# A nanobody against Cas2

A tryptophan on a helix, flanked in the sequence by arginines, is the landmark of this site on the CRISPR-associated endoribonuclease Cas2. Let's follow a nanobody designed against it through a series of substitutions.

The target sequence: MSESKWWLVCYDVRDPKRLRQCAKVMEGHGERVQYSVFRCWLSAREMERLRWRLTTILEPEDDTLFIPLCPRCVRGMKVTHSVTKSPEWPEEPKRHEIV

The starting nanobody: QVQLQESGGGLVQAGGSLRVSCAASGRTSIIGSAAWFRQAPGKEREFLAAMLKYGKIQYGDSVRGRFTISRDYAKNSVDLQLDGLRPEDTAVYYCAAEALSRTDEDDELEEYWGQGTQVTVSS

Backbone model:
Amino acid sequence: MSESKWWLVCYDVRDPKRLRQCAKVMEGHGERVQYSVFRCWLSAREMERLRWRLTTILEPEDDTLFIPLCPRCVRGMKVTHSVTKSPEWPEEPKRHEIV
Amino acid sequence: QVQLQESGGGLVQAGGSLRVSCAASGRTSIIGSAAWFRQAPGKEREFLAAMLKYGKIQYGDSVRGRFTISRDYAKNSVDLQLDGLRPEDTAVYYCAAEALSRTDEDDELEEYWGQGTQVTVSS
């Protein structure tokens, strides 16, 4: 069984339509923290599926980066300025029913 | 609407092989990419492989080297060749596909799933 962790998912997409398509996919998997940066609570298997969904949209000139975050990194994260009302990073999201 | 149909599942002895196939009906010309997943009872759905545009292929980490995805242009299907099967490969194998809108005004990535085909590997 795979354990979930925080992932930082970043992308640099060269086309406005593809950018919107990537954002729509990401909104189903996590929370936006910057323009093209999302935080996602994913198992390794969920991460592989998300990669597939993004690569369906992407073109060779586009870039993506998936960064796994350990709990220590999350606890030490600093946010200087944010447009969201709750910029804090919880160690884990609210509990979900396991499916 | 797009409907996906898996076929080729069944019972096989350990060490054996199966080929599972995924065919689409409906608006088949708009399939952007197709992928294979599997799910054993009580386990998380696992990504296996995807056939992407421009002939690109993506494999999941756990099945690298044992399973091979391919497109059969004569049947217009995306197939997964399962080799070296073991009892732990027993699962329902699902086909999934993603399609991009044909219009510039629609940003939706539509995702479709088949009903699955059972693969059972006996020891």
């Amino acid at each position: 069984m795979s354990e979930s962790k925080w992932w930082l998912v970043c992308y640099d997409v060269r086309d406005p339509k593809r950018l919107r398509q990537c954002a729509k996919v990401m909104e189903g998997h996590g929370e936006r923290v910057q323009y093209s940066v999302f935080r996602c609570w994913l198992s390794a298997r969920e991460m592989e599926r998300l990669r597939w969904r993004l690569t369906t949209i992407l073109e060779p000139e586009d870039d993506t980066l998936f960064i796994p975050l350990c709990p220590r990194c999350v606890r030490g994260m600093k946010v200087t300025h944010s447009v969201t009302k709750s910029p804090e990073w919880p160690e884990e999201p609210k509990r979900h029913e396991i499916v | 609407q797009v409907q996906l149909q898996e076929s080729g599942g069944g019972l096989v002895q350990a060490g054996g092989s199966l080929r599972v196939s995924c065919a689409a009906s409906g608006r088949t010309s708009i399939i952007g990419s197709a992928a294979w997943f599997r799910q054993a009872p009580g386990k998380e759905r696992e990504f296996l492989a995807a056939m992407l545009k421009y002939g690109k292929i993506q494999y999941g980490d756990s099945v690298r080297g044992r399973f091979t995805i391919s497109r059969d242009y004569a049947k217009n299907s995306v197939d997964l060749q399962l080799d070296g099967l073991r009892p732990e490969d027993t699962a329902v194998y699902y086909c999934a596909a993603e399609a991009l809108s044909r219009t510039d005004e629609d940003d939706e990535l539509e995702e479709y799933w088949g009903q699955g085909t059972q693969v059972t590997v006996s020891s």

Every structure and outcome here came from computation, with no assay behind it. Numbering runs sequentially along each chain, without an antibody scheme. Each variant was built on, and compared with, the best design so far, which I'll call the baseline. Substitutions always refer to the binder.

## Around the target's W52 and E59

We began in CDR2 with K53->R. The lysine formed a salt bridge with the target's E59 and a hydrogen bond to the backbone of target L58. Relative to the baseline, the substitution made the predicted interaction weaker, and it was dropped. The variant had no reliable placement on Cas2. Arginine preserves the charge, so perhaps its broad, flat tip could not reproduce the lysine's geometry.

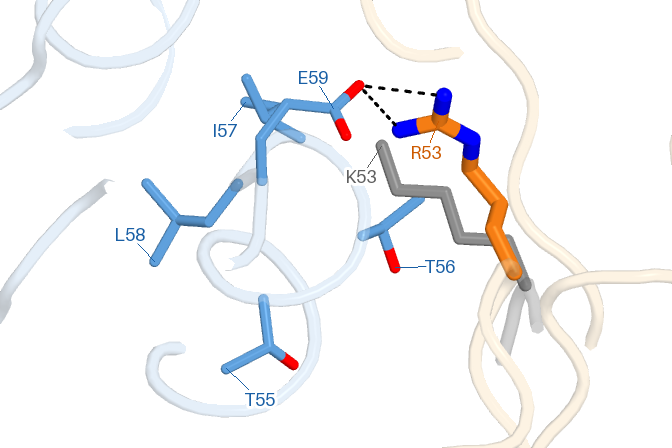
K53->R near target L58 and E59, with the old side chain gray, the new one orange and the target's residues blue. Only one of the repeated predictions is pictured each time, with dashes for its possible hydrogen bonds; the text follows the consensus of the predictions, so the two can differ.

Next came E98->D with D107->N, in CDR3. E98 lay against the target's W52 and R53, paired with that arginine's charge and hydrogen-bonded to T56. D107 touched target R20 and Q21, making a salt bridge with R20. With these substitutions, the modelled interaction was undermined, and the baseline stood. The binding mode became uncertain. Shortening one acid or neutralizing the other could have loosened the hold on this basic surface.

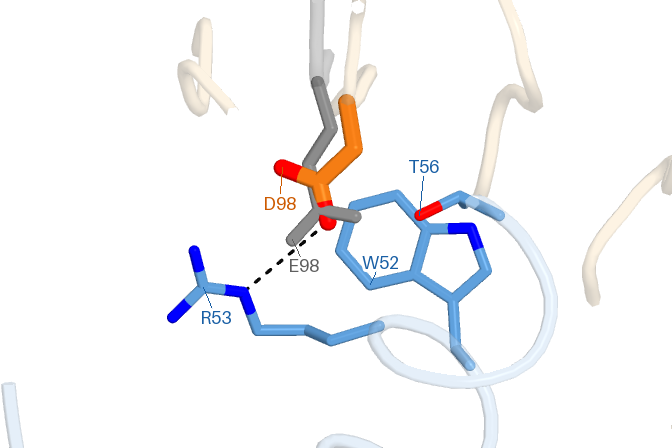
E98->D beside target W52, R53 and T56.

In CDR1, S33->D replaced a serine hydrogen-bonded to the target's W52 and T56. From what the model said, this likely diminished binding a great deal, and the serine stayed. No convincing complex emerged. A carboxylate is larger than a hydroxyl, costly to bury and unable to donate a hydrogen bond, any of which might matter here.

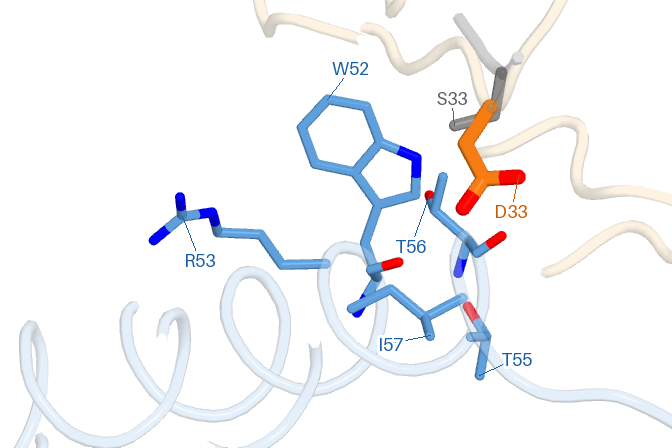
S33->D laid onto the earlier design's pose, near target W52 and T56.

Then L52->F was combined with A96->P. The binder's L52 only grazed target W52 and T55, while A96 rested against the tryptophan. Introduced into this binder, the pair was a major setback for predicted binding and was discarded. The model could not settle on a pose. Proline may have distorted the strand leading into CDR3, or phenylalanine may have crowded the interface.

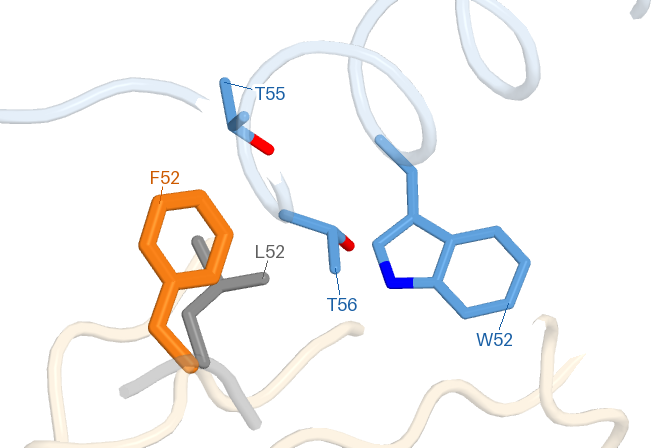
L52->F laid onto the earlier design's pose, near target W52, T55 and T56.

A35->F changed another alanine lying against the target's W52. The modelled interface after this substitution was plausibly far less stable, so the alanine remained. Again there was no dependable pose. An added ring might sound like a good stacking partner, but the small alanine probably left room that the tryptophan itself needed.

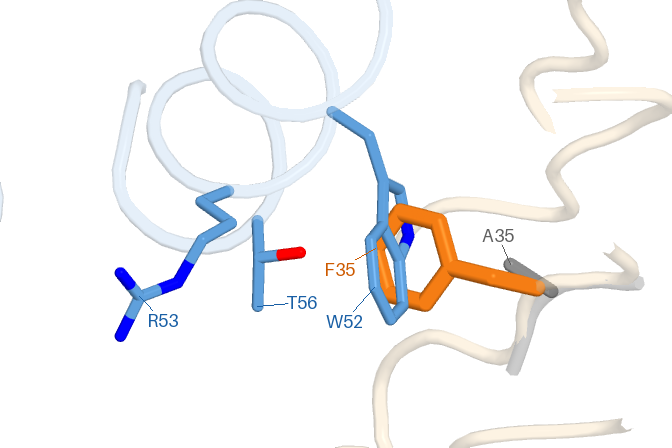
A35->F laid onto the earlier design's pose, beside target W52.

L52->F and K53->R were then tried together, changing the leucine near target W52 and T55 and the lysine that held target L58 and E59. Relative to the baseline, the predicted interaction was much weaker, and neither was kept. The complex was unresolved. Since this fared worse than K53->R alone, the phenylalanine probably added a cost of its own.

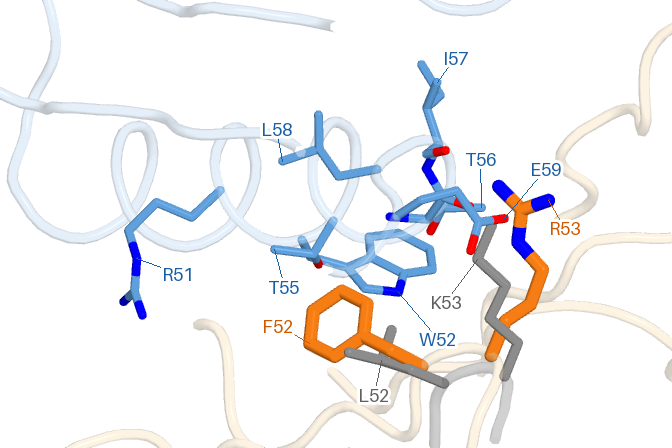
K53->R and L52->F laid onto the earlier design's pose, near target W52, T55, L58 and E59.

## Along the target's T55 and T56

G32->R put a long side chain into CDR1, where glycine had made no consistent contact with Cas2. Due to this substitution, the computed interaction was greatly reinforced, and the variant became the baseline. Yet the arginine merely brushed the target's T56. Elsewhere, binder D106 gained a salt bridge with target R20, and binder E98 lost its hydrogen bond to T56. These contacts hardly explain so large a gain; replacing a flexible glycine may have steadied the loop.

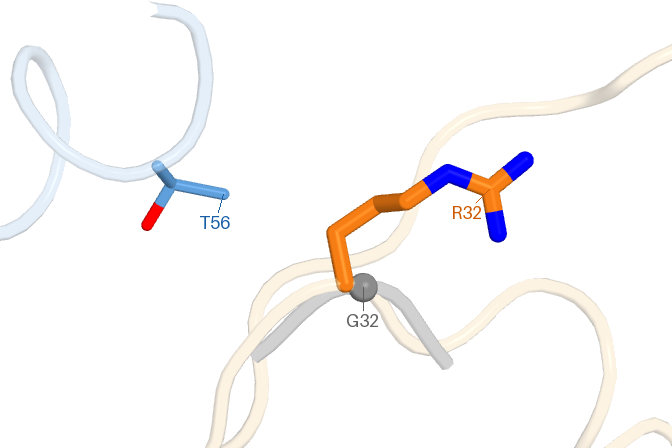
G32->R beside target T56.

Next door, S33->Y came with D104->G in CDR3. The serine now nestled against target T56 while hydrogen-bonding to it and to W52; the aspartate had no lasting contact. From what the model said, the pair likely diminished binding sharply, and it was set aside. No trustworthy pose remained. Together with S33->D, this suggests a tight space suited to serine, although the new glycine may have contributed.

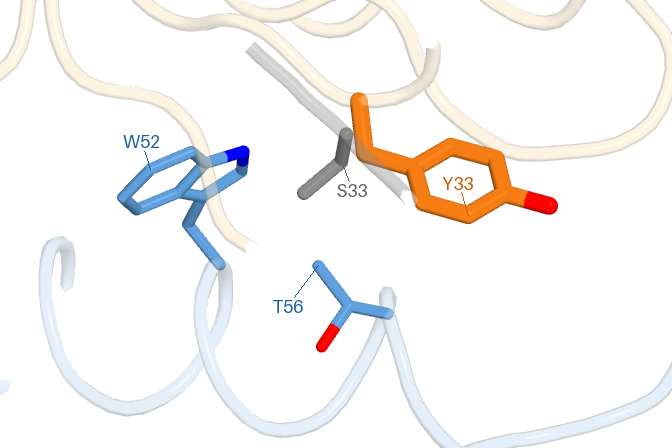
S33->Y beside target W52 and T56.

Q58->L in CDR2 was paired with R102->E in CDR3. The glutamine lay against the target's R51 and W52, and the arginine had no regular partner. Introduced into this binder, the pair was an improvement for predicted binding, and both were carried forward. The new leucine covered target W52 and T55, while E102 made no sustained contact. Binder D107 exchanged a salt bridge with target K17 for one with R20, which binder D106 released. Greasier packing on the tryptophan could have helped, as could more negative charge near a basic helix; the two were not separated.

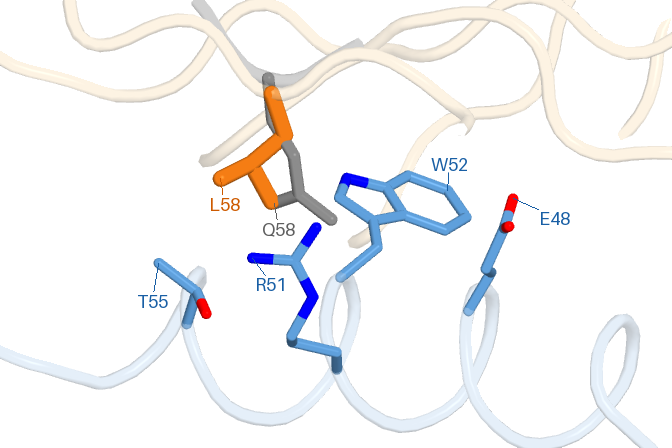
Q58->L near target R51, W52 and T55.

## CDR3 and the basic helix

D107->G removed the side chain that touched the target's R20, Q21 and K24 and paired with R20's charge. The modelled interface afterward was plausibly as stable as before, so the baseline was unchanged. Glycine only skimmed Q21 and K24, but the backbone of binder D106 gained a hydrogen bond to K24, and binder E98 settled against target T56. The salt bridge seemed dispensable, perhaps because the loop could readjust. That casts some suspicion on E98->D in the earlier pair, though the baseline then was different.

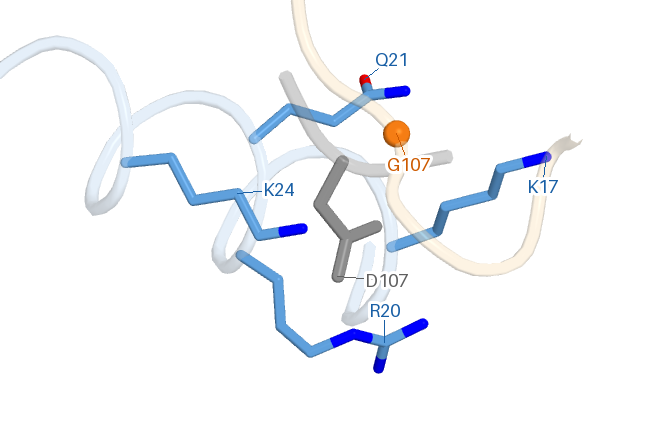
D107->G near target R20, Q21 and K24.

L100->I and E105->D followed. The leucine rested on the target's Q21, and the glutamate had no persistent contact. Relative to the baseline, the predicted interaction was neither stronger nor weaker, and the pair was not adopted. Isoleucine reached Q21 only lightly, D105 formed a salt bridge with target K24, and binder E44 came near the like charge of target E46. Small gains and losses may have cancelled.

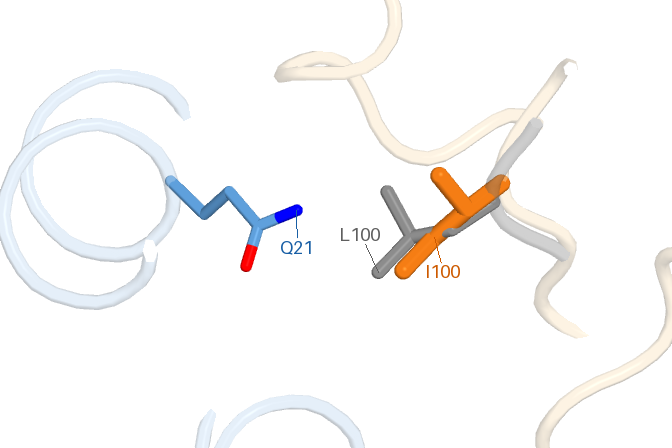
L100->I beside target Q21.

E105->D was also tried with A99->V; neither original residue consistently touched the target. Due to the pair, the computed interaction was undermined, and we stayed with the baseline. Neither replacement engaged Cas2, so the contacts offer no explanation. Because D105 had just appeared in a neutral variant, I would suspect the branched valine of altering the loop's shape, but it was not tested alone.

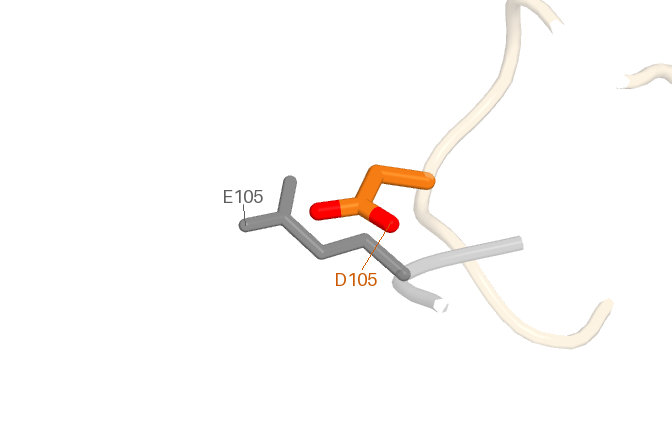
E105->D, with no target residue close enough to be drawn.

Then came D104->Y with L109->F. In this baseline, D104 made a salt bridge with the target's K17, and L109 sat among target V25, R53 and I57. From what the model said, the pair likely diminished binding severely, and it was rejected. The tyrosine found no partner, and the phenylalanine left the leucine's patch, just grazing target Q21. Binder Y54 and D107 lost their packing on target P60 and R20 respectively, while binder R32 and E111 gained packing on target T56 and R53. The ring may have fitted poorly between the helices, compounding the lost charge pair.

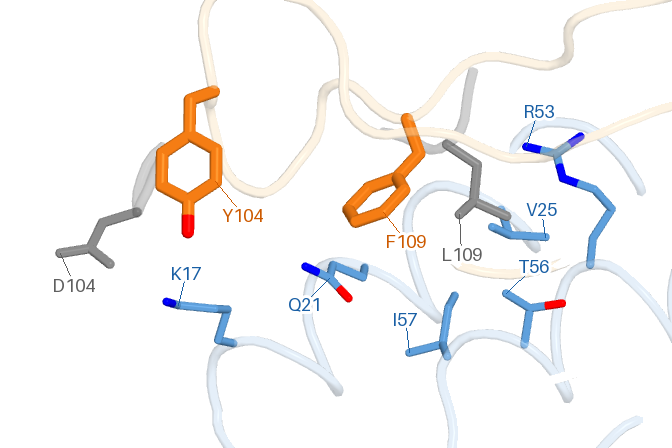
L109->F and D104->Y, with target K17, Q21, V25, R53 and I57.

## CDR2 and the outer part of CDR3

Y54->S was combined with D104->Y. Binder Y54 hydrogen-bonded to target E59 and lay over E59 and P60, while D104 paired with target K17. Introduced into this binder, these substitutions were a setback for predicted binding and went no further. Neither new residue held a contact, and binder K53 also lost its grip on target L58 and E59. The tyrosine at 54 may have supported its neighbor, although the missing K17 salt bridge could share the blame.

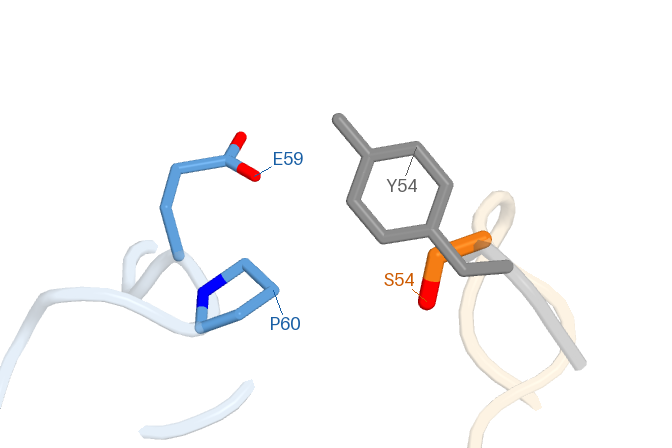
Y54->S near target E59 and P60.

E102->D shortened an acid with no regular target contact. The modelled interface after this substitution was plausibly as stable as before, and glutamate was retained. The aspartate made only glancing contact with target K17. With the charge preserved, length seemed to matter little here.

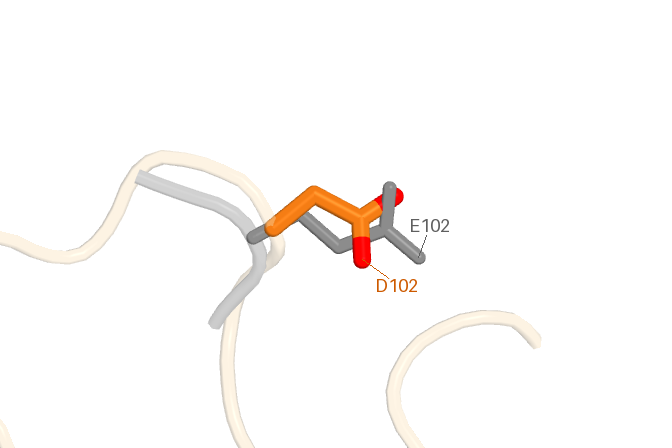
E102->D, with no target residue near enough to be shown.

L58->K changed the binder leucine that covered the target's W52 and T55. Relative to the baseline, the predicted interaction was far weaker, so leucine stayed. The model no longer placed the nanobody with confidence. Neutral glutamine had been accommodated here, which points to the positive charge, unwelcome against the tryptophan and near target R51.

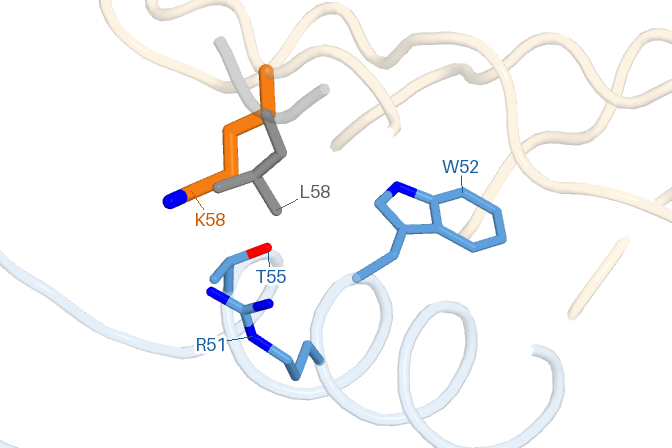
L58->K near target R51, W52 and T55.

L52->Y was paired with K56->S. The binder's L52 now lay against target T55 and T56, and its K56 against T55. Due to these substitutions, the computed interaction was undermined, and the baseline held. The tyrosine contacted target W52 as well as both threonines, and binder R32 gained hydrogen bonds to the backbone of target T56, I57 and L58. However, the serine touched nothing steadily, binder L58 left T55, and binder K53 lost its backbone hydrogen bond. A ring could thus be accommodated at 52, but perhaps only by displacing its neighbors; the shortened residue 56 may also have mattered.

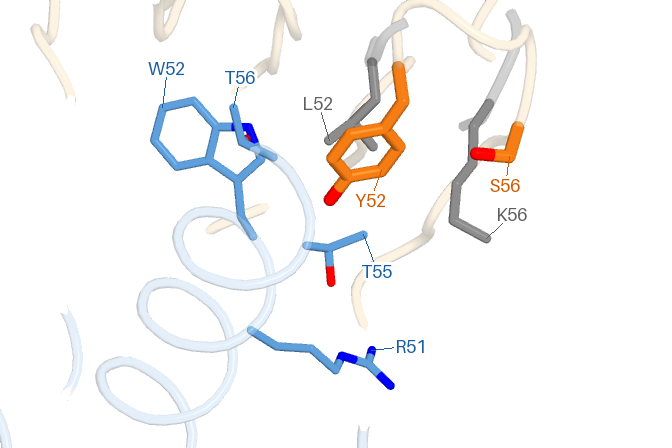
L52->Y and K56->S near target W52, T55 and T56.

## The interface as a whole

The best design carried G32->R, Q58->L and R102->E. Its modelled interface was confident, and its predicted binding was far better than at the start.

Its sequence: QVQLQESGGGLVQAGGSLRVSCAASGRTSIIRSAAWFRQAPGKEREFLAAMLKYGKILYGDSVRGRFTISRDYAKNSVDLQLDGLRPEDTAVYYCAAEALSETDEDDELEEYWGQGTQVTVSS

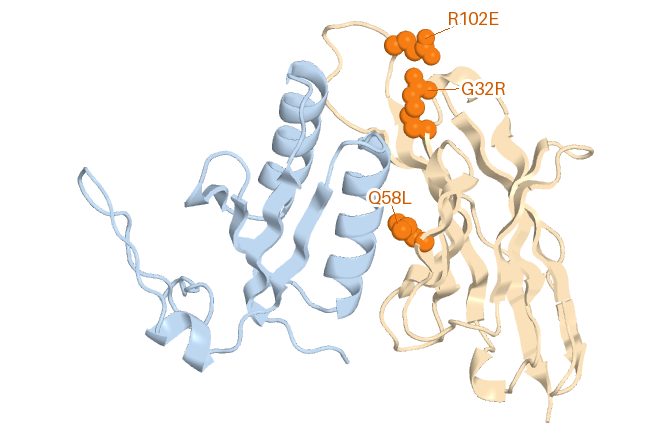
The final complex, with the target pale blue, the binder pale orange and the side chains that differ from the start as orange spheres.

So what did the predictions favor? Above all, they favored room for the target's W52, with small binder residues at S33, A35 and A96, and hydrophobic cover from F37, F47, A50 and L58. On the binder's CDR2, K53 and Y54 held the target loop around E59, while L52 and K56 lay along the adjoining helix. Arginine was preferred to glycine at binder position 32, despite little direct contact.

The target's basic surface was met by acids: binder E44 and E46 faced R45, E98 faced R53, E111 faced R49 and R53, and D104 faced K17. Binder L109 supplied an aliphatic contact with target V25 and I57. Many of these assignments rest on modelled contacts or paired substitutions, and the outer CDR3 was more forgiving, accepting aspartate at 102 and glycine at 107.

The predictions argued against aspartate at binder position 33, bulk at 35, arginine at 53 and lysine at 58 and, less cleanly, against aromatic rings at 33, 52, 104 and 109.